An antibody Fv against a biotin attachment protein

The starting design was an antibody Fv, with heavy chain (HC) and light chain (LC) loops resting on the strands and loops of a biotin attachment protein from Thermoprotei.

The target sequence: MIREIVVPKDLWPRRGDWRGKIINIYVSEGDKVSSGDQLFEIEIEKAVLVIESEHNGVIKKILVKPGDDVRPGDPVMIIETSDD

The starting Fv: VH: QVQLPESGPRLVKPSETLSLTCSVSGESMSRSRNYWTWIRQHPGKGLEWIGNINQLERANYSPSLKTRLTISIDTSKNQFYLRLNSATAADTAVYYCARIAYREIEEGRYASSIDVWGQGTTVTVSS VL: DIVMTQSPLSLPVTPGEPASISCRSSQSLVNSNGDSLLDWYLQKPGQSPQLLIYLASRRYSGVPDRFSGSGSGTYFTLKISRVEAEDVGVYYCMQGKRAKRTFGQGTKVEIK

Predicted starting complex, target first:
């Protein structure tokens, strides 16, 4: 199943109008990942947060690069999932 | 200048909890892009990363220690803590606190290196 | 886990001569920018470790230019062009590709 991996909307306990910045991306297109694997880091108001995969699958496309500004719900990657 | 002195008991009995405090001076933990890190070094051996935590209490743990390990932070005291339950002789080591700092060195390029280390404290687990 | 393997583990040196230490990772350390997330640290006798090189080849502030790092992907080298007595200690490579950091076993550099 093809899914978007997005910037989590509930990661920060404040209103969903916050902005973040991509710091690091741990994976490349074609990489196999498991649920719980680290995918990327974002900085939100000086806090660095590691974002993990919710699914098993293969990274099909990376839509962002380090330094990019992002908002809650923005697509970061495309994953082809193998779990249900 | 940022300094990371470690403190806590130097002798721990087997099966008890190994507890250490790192007191951060020279910067506020609540306003920094850092992971506050514990690293240990067994006698005559190399360095082992234990885990870290940020100001939002997001922690990462070494898988081999995770079931016994808690790292916590108190930003109002500018301190972070190590708790390692059920200590054994294998936990005898020099324990360092350390700072992993996220630095933008150019637009869109980041380094996340250990740029500050504490002086280390020896903890012995023995009867 | 990303396993880091150093060679040699012991390196006796004569002052004034070059020294070279290698580090190999079990996985590529390259990020999406093409940077290799590899650090080098020196632990002098009786001291805490200190950062020497980051991003495989960049010298940290205050590190003498006789230290240089090179390599990319899975194989990296630290070179000391002319060893000085103050350069003795244990050298460690470390990967920063994962939130869980892992170190090489260390290379002990000592005067022979």
């Amino acid at each position: 199943m093809i899914r978007e991996i997005v910037v989590p909307k509930d990661l920060w306990p404040r209103r969903g109008d916050w902005r973040g910045k991509i710091i690091n991306i741990y994976v490349s297109e074609g990489d196999k990942v498991s649920s719980g694997d680290q995918l990327f880091e974002i900085e939100i108001e000086k806090a660095v947060l590691v974002i993990e995969s919710e699914h098993n699958g293969v990274i099909k496309k990376i839509l962002v690069k380090p330094g990019d500004d992002v908002r809650p719900g923005d697509p970061v990657m495309i994953i082809e999932t193998s779990d249900d | 200048q940022v300094q990371l002195p470690e403190s806590g008991p130097r002798l721990v009995k087997p099966s008890e909890t190994l507890s250490l405090t790192c007191s951060v001076s020279g910067e506020s933990m609540s306003r920094s892009r850092n992971y506050w890190t514990w690293i240990r070094q067994h006698p005559g051996k190399g360095l082992e990363w234990i885990g870290n935590i940020n100001q939002l209490e997001r922690a990462n743990y070494s898988p081999s220690l995770k079931t016994r390990l808690t790292i916590s932070i108190d930003t109002s005291k500018n301190q972070f803590y190590l708790r390692l339950n059920s200590a054994t002789a294998a936990d005898t080591a020099v324990y360092y606190c350390a700072r992993i700092a996220y630095r933008e060195i150019e637009e869109g390029r980041y380094a996340s290196s250990i740029d500050v280390w504490g002086q280390g404290t020896t903890v012995t687990v023995s009867s | 886990d990303i396993v880091m393997t150093q060679s040699p583990l012991s390196l006796p040196v004569t002052p004034g001569e070059p020294a070279s230490i290698s580090c190999r990772s079990s996985q590529s350390l390259v990020n999406s920018n093409g940077d290799s997330l590899l650090d080098w640290y020196l632990q002098k006798p009786g001291q805490s470790p200190q950062l020497l090189i980051y991003l495989a080849s960049r010298r940290y502030s205050g590190v003498p230019d006789r230290f240089s790092g090179s390599g990319s992907g899975t194989y990296f080298t630290l070179k000391i062009s002319r060893v000085e007595a103050e350069d003795v200690g244990v050298y460690y490579c470390m990967q920063g590709k994962r939130a869980k950091r892992t170190f090489g076993q260390g290379t002990k550099v000592e005067i022979k």

Every structure and every effect on binding here was computed, and none was measured. Numbering runs sequentially along each chain, with no antibody scheme, and residues without an HC or LC label belong to the target.

The heavy chain gathered around Val48. HC Tyr35 and HC Asn54 hydrogen-bonded to its backbone, while HC Arg33 and HC Tyr102 leaned on it and paired with Glu43 and Glu41, respectively. HC Leu56 lay against Trp12 and Ala47, and HC Tyr110 against Ile23 and Pro66. The light chain reached Tyr26, Gln38 and Pro66.

The first mutant combined HC R33Y and HC N60S, and predicted binding was essentially unchanged from the start. HC Tyr33 gave up the arginine's salt bridge to Glu43 and settled against Trp12 and Ala47, while HC Ser60 hydrogen-bonded to Glu52. The pose shifted, costing the hydrogen bonds to the Val48 backbone but bringing HC Glu104 into a salt bridge with Lys46. Gains and losses apparently balanced, and neither swap was kept.

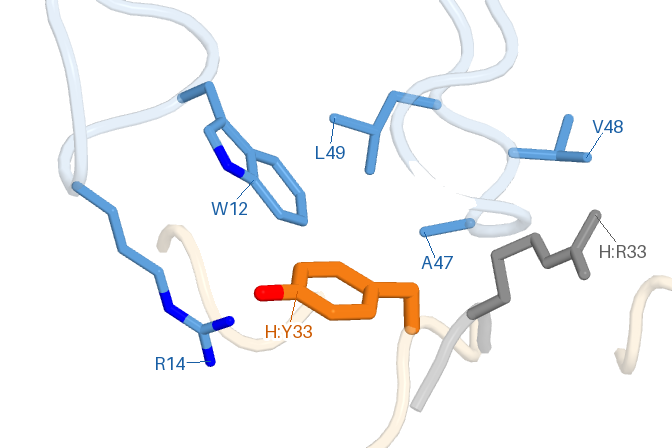
HC R33Y near Trp12, Ala47 and Val48, with the old binder laid onto the new pose, the old side chain gray, the new one orange and target residues blue. In every panel, a dashed line is a polar contact in that particular model; a bond that most other predictions lack is treated as absent in the text.

My read on HC Y110W was a probable gain in predicted affinity. The tyrosine had touched Ile23 and Pro66; the tryptophan rested on Ile23 alone, and LC Asn33 also let go of Pro66. The contacts don't explain the gain, though a broad indole may cover an isoleucine better. This became the current lead.

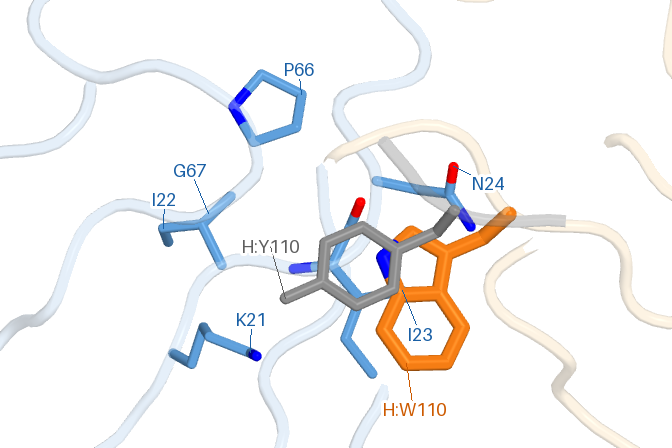
HC Y110W beside Ile23, Asn24 and Pro66.

The mutant with LC V30T and LC R98K was predicted to bind about as well as the current lead. LC Val30 had only grazed Tyr26, and the threonine found no stable partner. The lysine lost the arginine's salt bridge to Asp37, suggesting that this pairing contributed little. The lead stood.

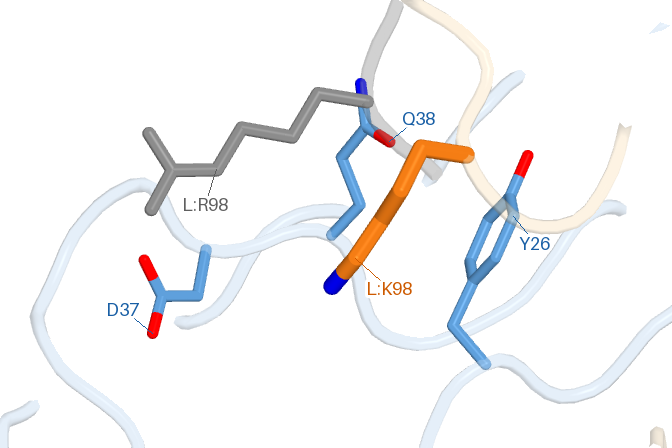
LC R98K with Tyr26, Asp37 and Gln38.

Following HC S32D and HC R33S, the complex showed greatly impaired predicted binding. HC position 32 merely brushed Lys46 either way. HC Ser33 hydrogen-bonded to Glu43 and the Lys46 backbone, but the arginine's salt bridge and its packing on Glu43, Lys46 and Val48 were gone. Losing that long side chain is a plausible cause, although the aspartate may share the blame. Both swaps were dropped.

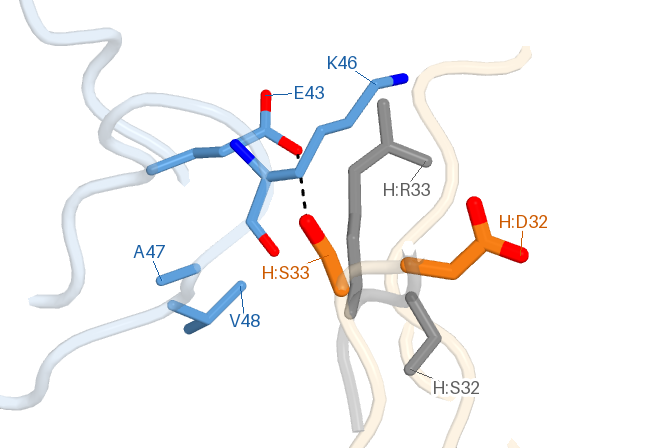
HC R33S and HC S32D near Glu43, Lys46 and Val48.

With HC N60K and LC A99R applied, the hold on the target was expected to strengthen. HC Asn60 had lacked a steady partner, and LC Ala99 had touched Val50 and bonded to Gln38 through its backbone. Now both new side chains formed salt bridges with Glu52, and the arginine lay along Gln38 and Val50. Complementing that acidic residue probably helped, though I can't divide the credit. The pair entered the current lead.

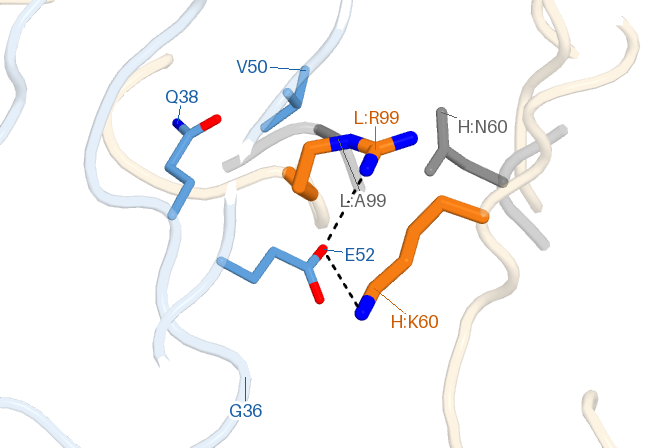
LC A99R and HC N60K around Gln38, Val50 and Glu52.

The way I saw it, HC Y35F with HC S112G was a large loss for predicted binding. No reliable pose emerged, so there were no new contacts to read. Phenylalanine lacks the hydroxyl available to HC Tyr35 for bonding to the Val48 backbone. HC Ser112 had only skimmed Tyr26, but a glycine might loosen its loop. The lead stayed as it was.

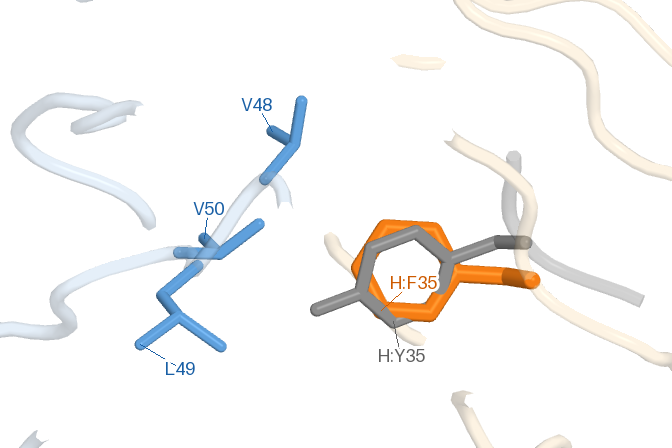
HC Y35F beside Val48, Leu49 and Val50.

For HC L56F, the prediction was weaker binding than the current lead. Leucine had fitted against Trp12, Ala47 and Leu49, and phenylalanine kept Trp12 and Ala47 but lost Leu49. Extra packing on Val50 and Glu52 elsewhere did not compensate. This patch seemed to suit a branched side chain better than a flat ring, and the leucine stayed.

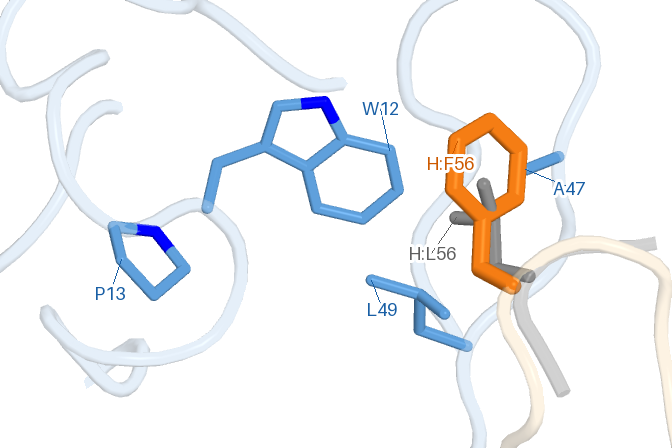
HC L56F among Trp12, Ala47 and Leu49.

I read LC R98K, this time alone, as probably making no real difference to predicted affinity. Here the lysine preserved the salt bridge to Asp37 and lost only the arginine's packing against it. Either basic residue seemed acceptable, and the arginine remained.

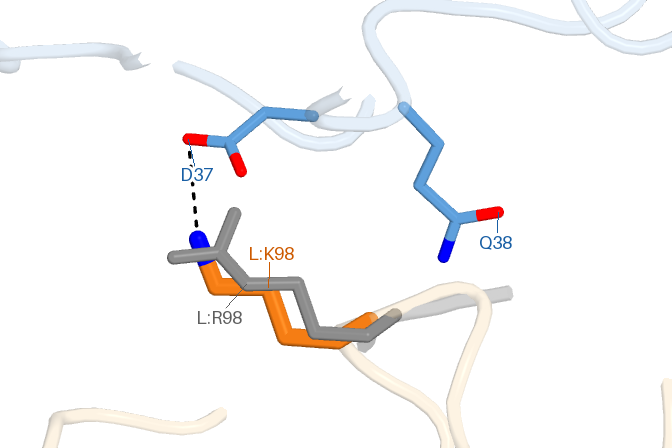
LC R98K next to Asp37 and Gln38.

The mutant carrying HC K60L and LC S32Y probably bound about equally, going by the prediction. Leucine forfeited the salt bridge to Glu52. The tyrosine kept the backbone-to-backbone hydrogen bond with Ile25, gave up the serine's other bond there, and extended its packing to Ile62 and Pro66. A loss and a gain may have cancelled, and neither swap was adopted here.

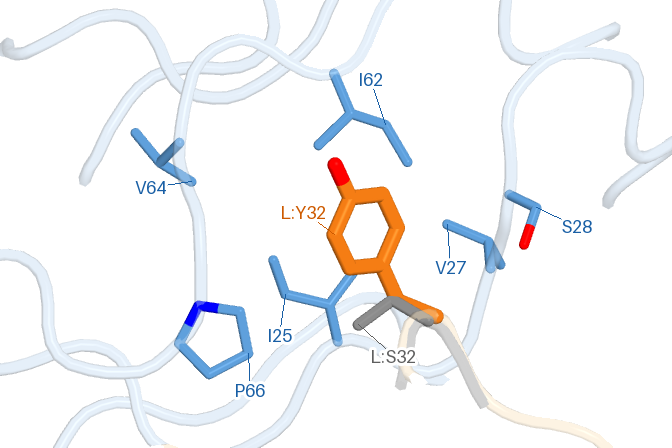
LC S32Y with Ile25, Ile62 and Pro66.

After HC R33D and LC R98Y, modelled binding was severely impaired. The aspartate put a negative charge beside Glu43, where arginine had formed a salt bridge. The tyrosine replaced the Asp37 bridge with glancing contact, and LC Arg99 slipped off Gln38 and Val50. Since the Asp37 bridge had been lost harmlessly before, I suspect mainly the charge reversal. The pair was discarded.

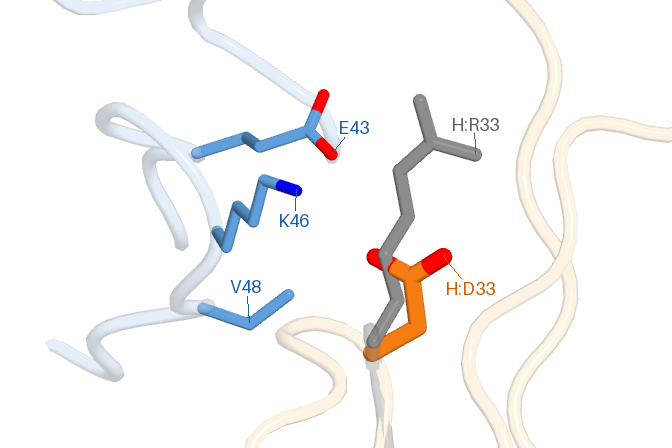
HC R33D facing Glu43, Lys46 and Val48.

When HC R33E and HC Y102W were applied, binding was expected to weaken sharply. The model found no dependable pose. Glutamate would again bring an acid toward Glu43, and tryptophan would add bulk while removing the hydroxyl suited to bonding with Glu41. Either could have done the damage, and neither went forward.

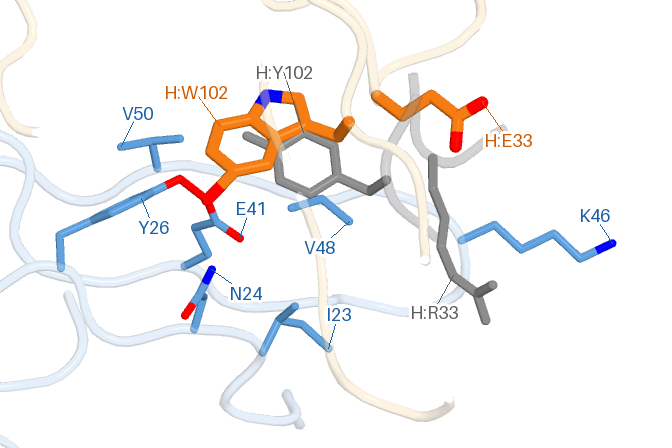
HC Y102W and HC R33E near Glu41, Lys46 and Val48.

To my eye, HC S32Y with HC K60R was a major loss in predicted affinity. Yet the arginine retained the lysine's bridge to Glu52, and the tyrosine, like the serine, hardly touched the target. LC Arg99 did lose its packing on Gln38 and Val50, perhaps through crowding, but the contacts don't account for so large a drop. The lead was retained.

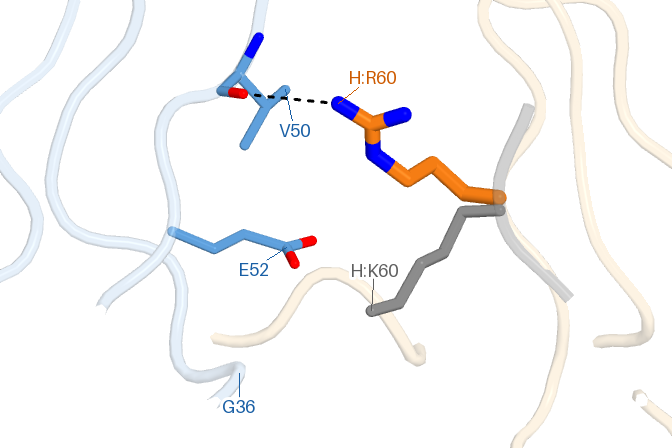
HC K60R with Gly36, Val50 and Glu52.

For LC S32Y with LC G96S, the computed call was improved binding over the current lead. The tyrosine again spread from Ile25 onto Ile62 and Pro66, this time with HC Lys60 still in place. LC Ser96 made the same backbone hydrogen bond to Gln38 as the glycine had. The added hydrophobic contact is the visible explanation, though serine may also have steadied its loop. Both swaps joined the current lead.

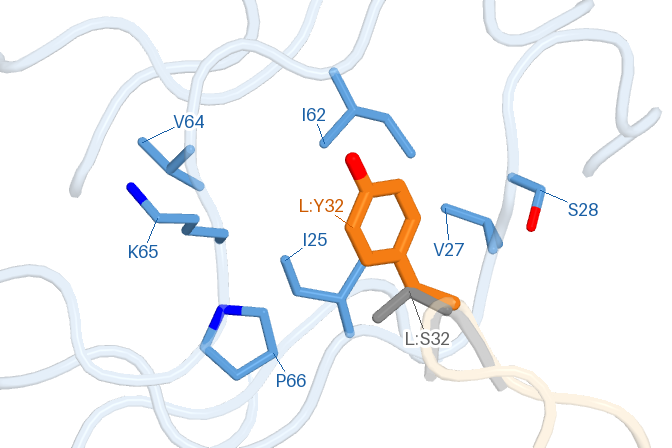
LC S32Y against Ile25, Ile62, Val64 and Pro66.

My reading of HC Y35F with HC W110Y was a likely loss in predicted affinity. The phenylalanine packed on Val48 and Val50 but could not make the tyrosine's hydrogen bond. HC Tyr110 still met Ile23, with a smaller ring, and LC Arg99 lost its packing. Because this pair undid an earlier gain, it couldn't establish the cost of the missing hydroxyl. It was set aside.

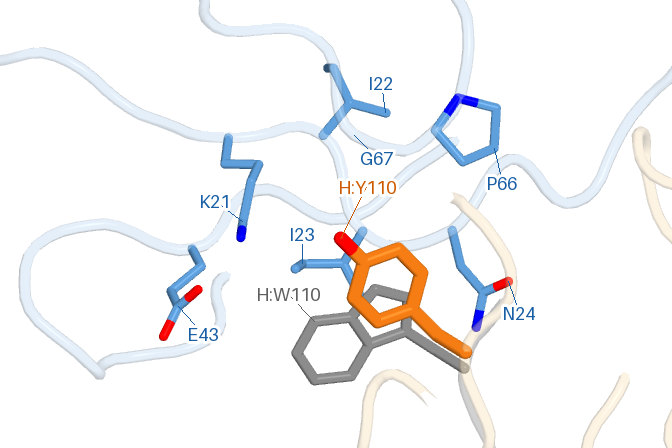
HC W110Y near Ile23, Asn24 and Pro66.

The HC S32H and HC G108D mutant was modelled as binding about as well as the current lead. Histidine, like serine, stayed at the fringe near Lys46. The aspartate packed on Pro66 and Gly67, where glycine had made little contact, but gained no charged partner, which may be why nothing came of it. Neither swap was kept.

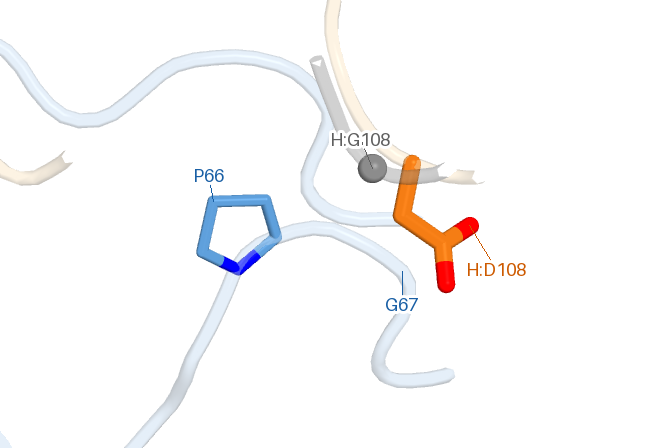
HC G108D beside Pro66 and Gly67.

The best design overall therefore carried HC N60K and Y110W together with LC S32Y, G96S and A99R. It was predicted to bind far better than the start, with a confidently modelled interface.

Its sequence: VH: QVQLPESGPRLVKPSETLSLTCSVSGESMSRSRNYWTWIRQHPGKGLEWIGNINQLERAKYSPSLKTRLTISIDTSKNQFYLRLNSATAADTAVYYCARIAYREIEEGRWASSIDVWGQGTTVTVSS VL: DIVMTQSPLSLPVTPGEPASISCRSSQSLVNYNGDSLLDWYLQKPGQSPQLLIYLASRRYSGVPDRFSGSGSGTYFTLKISRVEAEDVGVYYCMQSKRRKRTFGQGTKVEIK

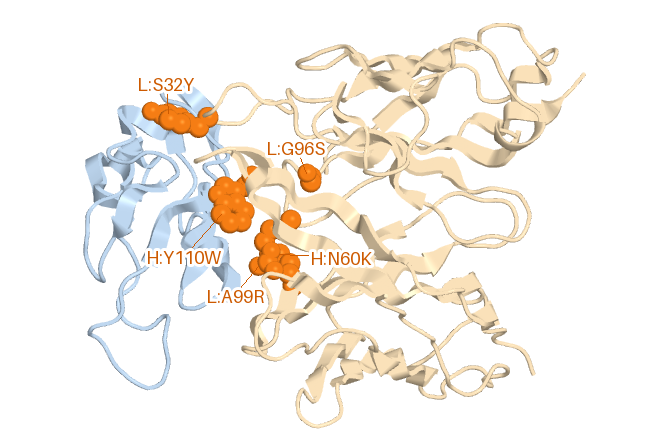
The whole final complex, with the target pale blue, the binder pale orange and side chains that differ from the start as orange spheres.

So what did this target want? Around Val48, the predictions favored keeping the hydrogen bonds from HC Tyr35 and HC Asn54, along with HC Tyr102 against Glu41. On the hydrophobic patches, they favored tryptophan at HC 110 over Ile23 and leucine at HC 56 against Trp12, Ala47 and Leu49, both supported by single swaps. Tyrosine at LC 32, reaching Ile62 and Pro66, was favored in company with LC Ser96. The acidic residues were best met by long basic side chains: HC Arg33 at Glu43, and HC Lys60 with LC Arg99 at Glu52. At Asp37, either arginine or lysine served at LC 98.

The predictions argued against phenylalanine at HC 56. With less certainty, since these came in pairs, they also argued against serine or an acid at HC 33, phenylalanine at HC 35, tryptophan at HC 102, and HC Tyr32 combined with HC Arg60.